Side chains at the interface of a minibinder and phosphoribosylformylglycinamidine synthase

The target, from a Poribacteria bacterium and possibly one domain of the enzyme: MGWKIEVTYKPNIDDNIGRILRQDIMDLGIPNVDEVRTAQIYYLEGDIDSDIVYQVASKLLADPITQDFECNENVVVTVKPNVPQSDLAIEVQFKLGVTDAVGQSVEKGISDLGILGVKSVQTGRKYWVKGDVNHAQVKTIATRLLSNEVIETFDVY

The starting binder, 85 residues long: GEEEEEEERAFKQFLFIQLLVQAAGEFQRIANRYRRRGDFSPEELIEIALDEFLERASPLLEFFDEEELERFRSIVREILRQILQ

Modelled complex:
Amino acid sequence: MGWKIEVTYKPNIDDNIGRILRQDIMDLGIPNVDEVRTAQIYYLEGDIDSDIVYQVASKLLADPITQDFECNENVVVTVKPNVPQSDLAIEVQFKLGVTDAVGQSVEKGISDLGILGVKSVQTGRKYWVKGDVNHAQVKTIATRLLSNEVIETFDVY
Amino acid sequence: GEEEEEEERAFKQFLFIQLLVQAAGEFQRIANRYRRRGDFSPEELIEIALDEFLERASPLLEFFDEEELERFRSIVREILRQILQ
């Protein structure tokens, strides 16, 4: 059973990675980006429930002072609300078979804390690009700045 | 007590993981910059990037003993080799 933990900075905390990426995007020649926000993603597999996932997120993956996290079971239920979409998102993941050293370190950290049932951890990154940008520009951002095509793939939403 | 020791252990592991996450993100950005220029071999880029990161992270690295630091360096080098392949 799989779970996804998404870790972000709180709204009043500076997302310095996002701020630096916004500048990099402007230097690339894409000028109408108002904000870039980032998330670190953790994909957990194992014999685990929401209590175990919450324990992992709260003890190892998120700073309660500066960050928020969201835990979701890997059941993608697409509800299409009738609202305008203002931001495009990019999610970057390792290709199948690529070693995820950070994920392995999280696995070790979980085990060292005595938390049971987690069989694997993989990591990813997610970015929201707010501004007057189109899908082609977002794909350029993902390709040129956010991913390594040898070892990673990305999806744009 | 036992609760305090458990909390300290969890904090060190949290910090270790967060430093790895930070390093991986910064290395991707550094690799993109230097790879386009072509000025350095992959091995040179690994050591440049590692040295730059360790210099900036040095206050936080004081929480770790020598064995933990060597493990951290080993993992970061592996991440760099993967990014630069």

The target site included the greasy helical residues L60, L61, V102, V106 and L113, a patch around I17, I20 and acidic D24, and the stretch from R144 to I151. The binder met it with its first and third helices. All structures and binding outcomes here were computed, not measured. Mutations name binder residues, and each step was compared with the working design, the best so far.

The first step combined F14→V and Q85→I, and this form was predicted to grip the target far less tightly. The F14 ring had spanned target L60, L61, A62 and D63, whereas the short valine reached only L60. Position 85 also lost target V150, so either mutation could have contributed.

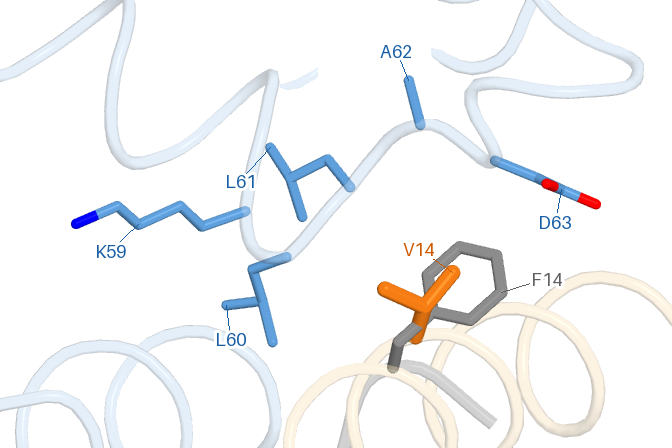
F14→V beside target K59 to D63, with the old side chain gray, the new one orange and the target blue. Only one of the repeated predictions is pictured each time, with dashes for its possible hydrogen bonds; the description keeps to bonds found in a majority of the models.

The R29→D, I79→T variant was expected to bind more weakly. Binder R29 had lain against target I20 and formed a salt bridge with D24; aspartate instead put two negative charges together, probably at a cost. In the third helix, the smaller, polar threonine only grazed target A101, where isoleucine had packed.

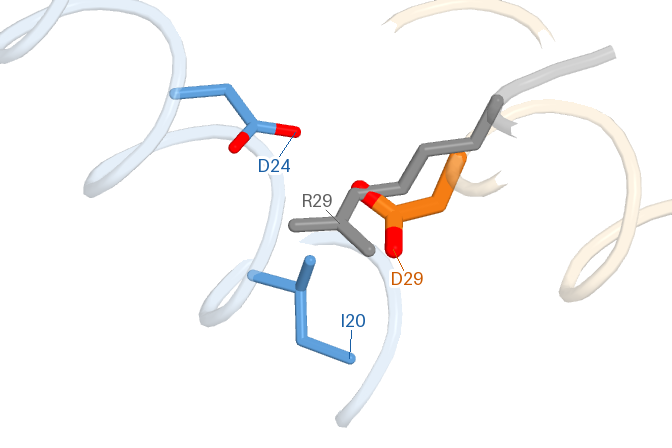
R29→D with target I20 and D24.

With Q13→S and L20→M, the binder was modelled as binding less avidly. Serine lost the glutamine's hydrogen bond to target D112 and only brushed L60 and G109, perhaps being too short. Methionine gained packing against target A101, but the pair was still dropped.

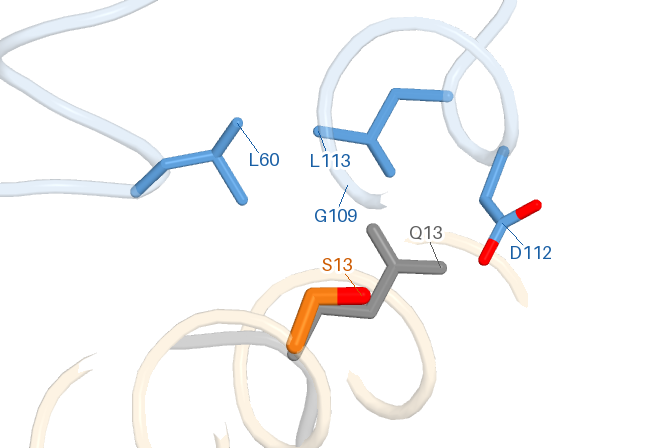
Q13→S with target L60, G109, D112 and L113.

Given I17→L and I79→L, the model expected greatly diminished binding. Binder residue 17 kept target L60 and V106 and added S105, while residue 79 kept A101 and added V102. Those gains did not explain the result, although binder A10 and Q13 lost their contacts with target L113 and D112. Leucine branches differently from isoleucine and may have fitted poorly.

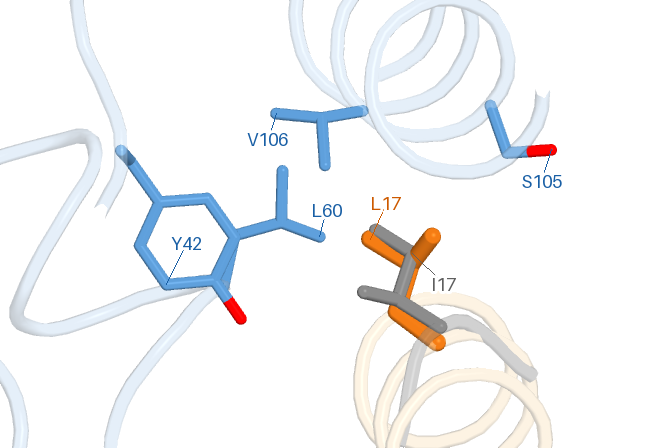
I17→L with target Y42, L60, S105 and V106.

The R29→Y, N32→L form had a looser predicted grip. Tyrosine lay against target I17, L21 and L146 and traded the D24 salt bridge for a hydrogen bond, while leucine only skimmed L145 to N148. Binder A10 and F14 lost target L113 and L61, which may have offset the new packing. The starting sequence remained the working design.

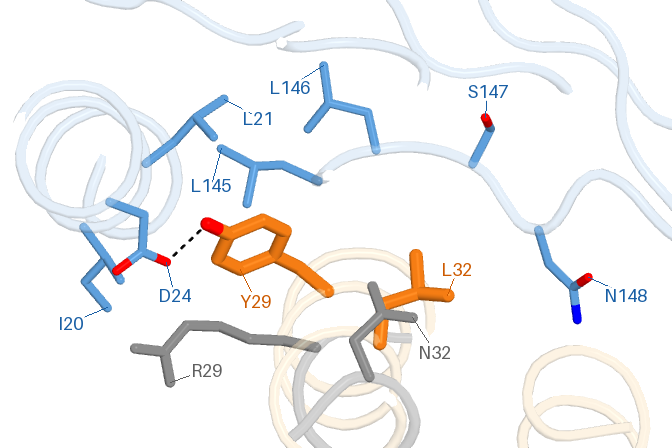
R29→Y and N32→L with target I20, L21, D24 and L145 to N148.

The A24→E, G25→I variant was expected to bind more strongly, and it became the working design. Neither original residue had touched the target consistently. Isoleucine now packed against target I17 and R125, while glutamate just brushed F94 and V102. A hydrophobic side chain filling the space left by glycine seemed the likelier benefit, though the mutations were never separated.

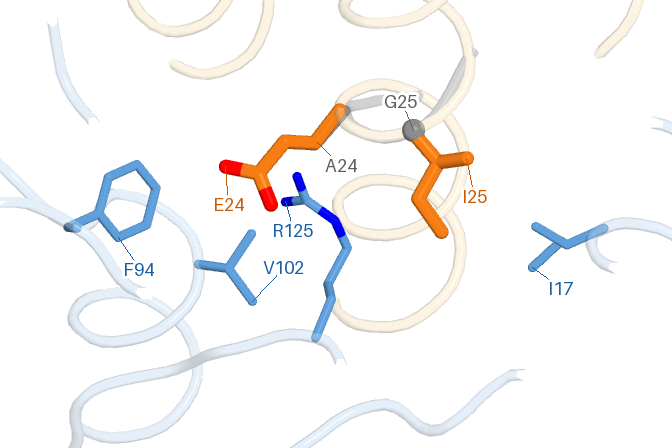
G25→I and A24→E with target I17, F94, V102 and R125.

With R9→K and I17→M, predicted binding was far less avid. Lysine only grazed target D112, where arginine had made no lasting contact. Methionine, like leucine earlier, touched target L60, S105 and V106, and binder F14 lost target L61. This suggested that greasiness alone was insufficient at binder position 17.

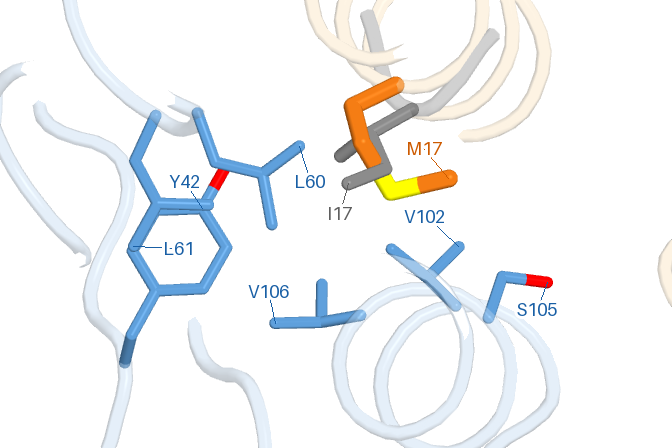
I17→M with target Y42, L60, L61, V102, S105 and V106.

Given F14→L and Q22→E, the model expected essentially unaltered binding, and the pair was not kept. Leucine held target L60 and D63, and binder Q18 gained a hydrogen bond to target Q67. Position 22 gave up only a faint touch on target I17. An aromatic ring at 14 appeared dispensable.

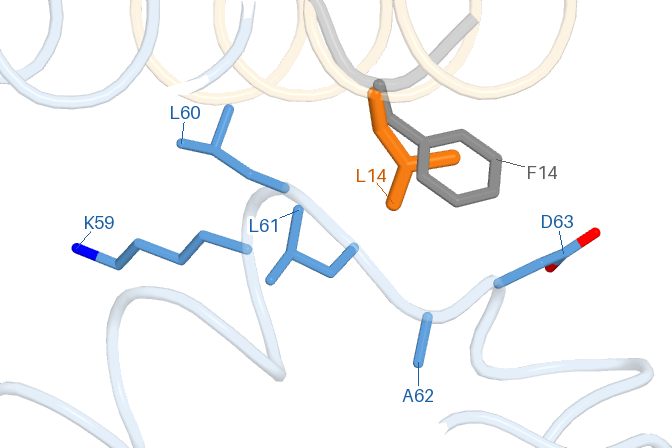
F14→L with target K59 to D63.

The R35→K, R36→I form was predicted to grip about as tightly, and it too was set aside. The arginines had only brushed target N148 and R144, respectively, and their replacements made no regular contact. These positions probably contributed little.

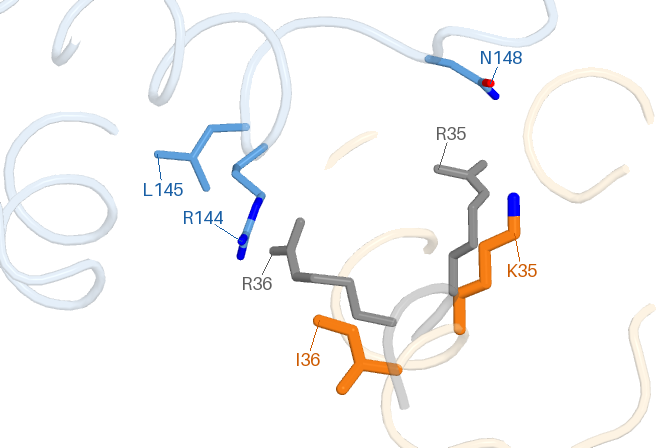
R36→I and R35→K with target R144, L145 and N148.

The A10→D, Q22→M variant showed expected binding on par with the working design, which stayed unchanged. Alanine had lightly touched target K59, L60 and L113; aspartate packed against L113, while binder F14 lost target L61. Methionine found no stable partner. Position 10 apparently tolerated a charge.

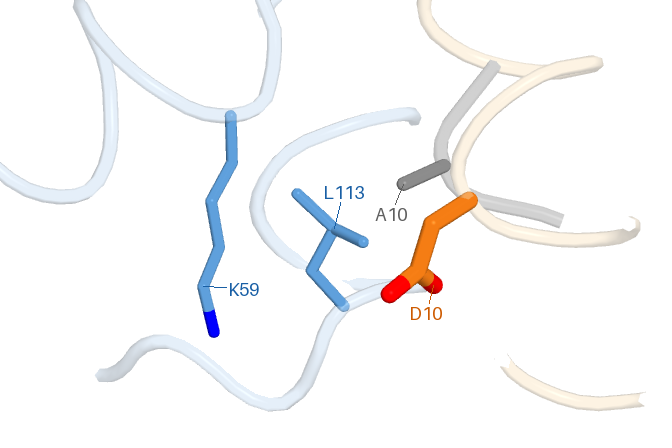
A10→D with target K59 and L113.

With R9→N and I17→N, the binder was modelled as binding far less avidly. Residue 9 merely grazed target D112 and L113. Residue 17 exchanged its packing on target L60 and V106 for a hydrogen bond to Y42, probably poor compensation for putting a polar amide on a greasy surface.

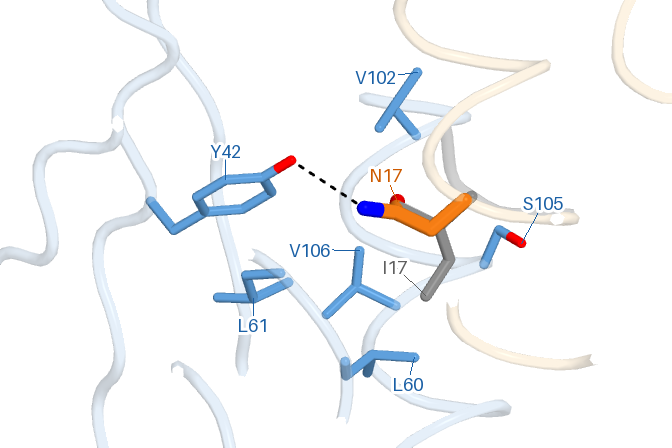
I17→N with target Y42, L60, L61, V102, S105 and V106.

Given R29→Q and R35→N, the model expected roughly unaltered binding, and neither was carried forward. Glutamine lost the salt bridge to target D24 and only skimmed I17 and I20, while residue 35 lost its faint contact with N148. The salt bridge therefore seemed less important than the aspartate variant alone might have suggested.

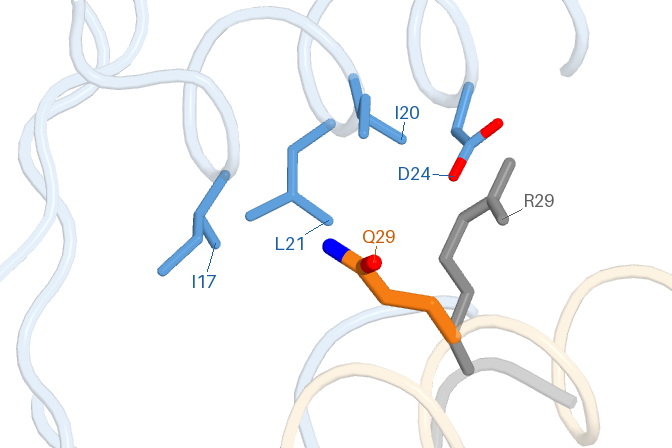
R29→Q with target I17, I20, L21 and D24.

The Q13→I, N32→R form was predicted to grip more tightly, and it became the working design. Glutamine had by then only brushed target L60, G109 and D112, whereas isoleucine packed against L60, G109 and L113, a largely nonpolar surface. Arginine kept the asparagine's hydrogen bond to the backbone of target L145 and also lay against that residue. Binder V21 and Q82 gained packing on target V102 and T99, although binder I17 lost target L60. Either mutation could have helped.

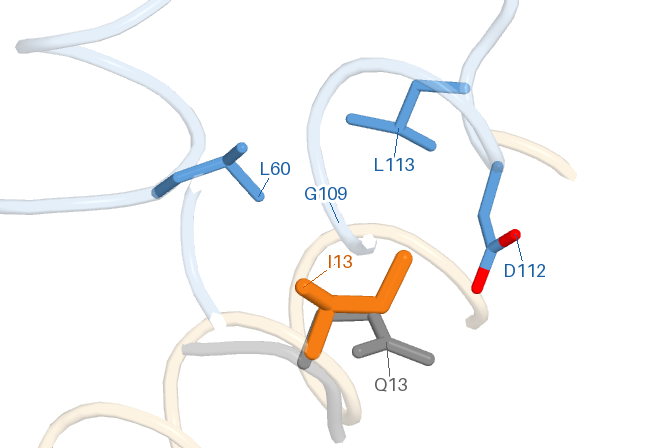
Q13→I with target L60, G109, D112 and L113.

The R9→E, F14→I variant was expected to bind more weakly and was discarded. In this working design R9 had hydrogen-bonded to the backbone of target D112, and glutamate lost that bond. Residue 14 kept target L60 but exchanged L61 to D63 for K59 and L113. Isoleucine, like valine, branches next to the backbone and may have suited this position poorly.

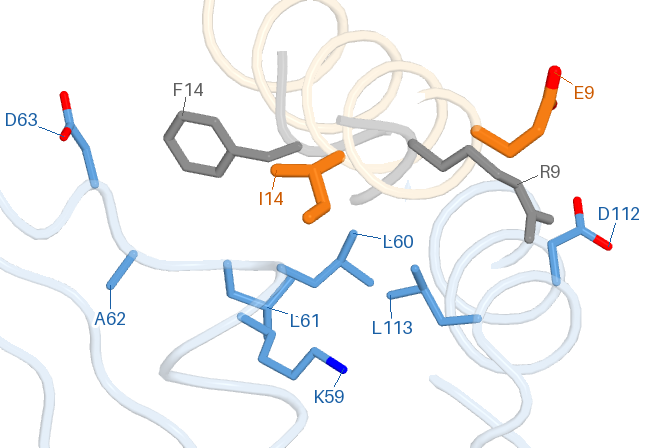
F14→I and R9→E with target K59 to D63, D112 and L113.

With F14→K and D65→T, the binder was modelled as binding much as before, so the working design stood. Lysine packed along target K59, L60 and A62 and hydrogen-bonded to the backbone of S58 and A62, perhaps offsetting the lost ring and the lost bond from binder Q18 to target L61. Binder loop residue 65 had no persistent target contact in either form.

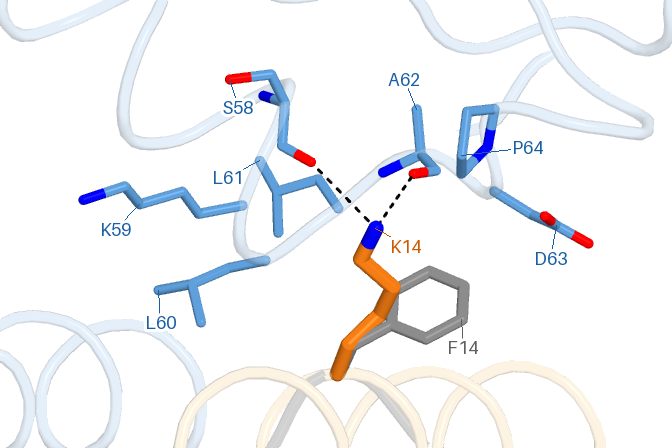
F14→K with target S58 to P64.

The best design overall carried Q13→I, A24→E, G25→I and N32→R. It had a confidently modelled interface and was predicted to bind better than the start.

Its sequence: GEEEEEEERAFKIFLFIQLLVQAEIEFQRIARRYRRRGDFSPEELIEIALDEFLERASPLLEFFDEEELERFRSIVREILRQILQ

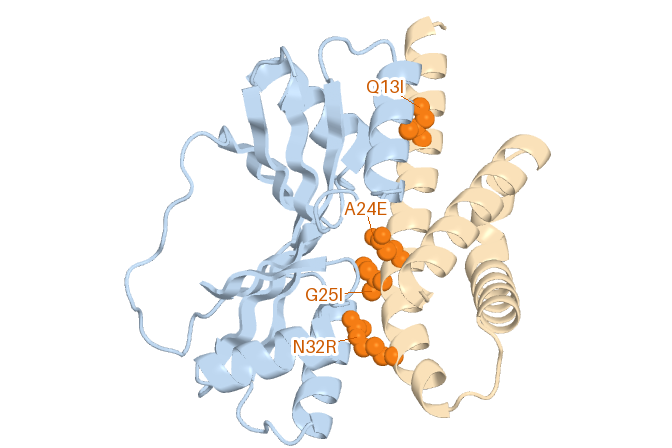
The final complex, with the target pale blue, the binder pale orange and the mutated side chains as orange spheres.

For this target, the predictions favored hydrophobic packing along the binder's first helix, though paired mutations left every attribution an inference. Isoleucine was favored at binder 13, against target L60, G109 and L113, and at 25, against target I17 and R125. It was also favored at binder 17, against target V106, where every variant with leucine, methionine or asparagine fared far worse. Position 14, beside target L60 to D63, accepted phenylalanine, leucine or lysine, while variants with valine or isoleucine fell behind.

Among polar positions, the predictions favored arginine at binder 32, against target L145, and arginine or glutamine at 29, near target D24, rather than aspartate or tyrosine. In the third helix, I79 against target A101 and Q82 against V98, T99 and I151 completed much of the interface, although Q82 was never varied. Binder positions 10, 22, 35, 36 and 65 appeared tolerant. The changes to avoid were replacing binder I17, branching next to the backbone at 14, and placing an acid opposite target D24.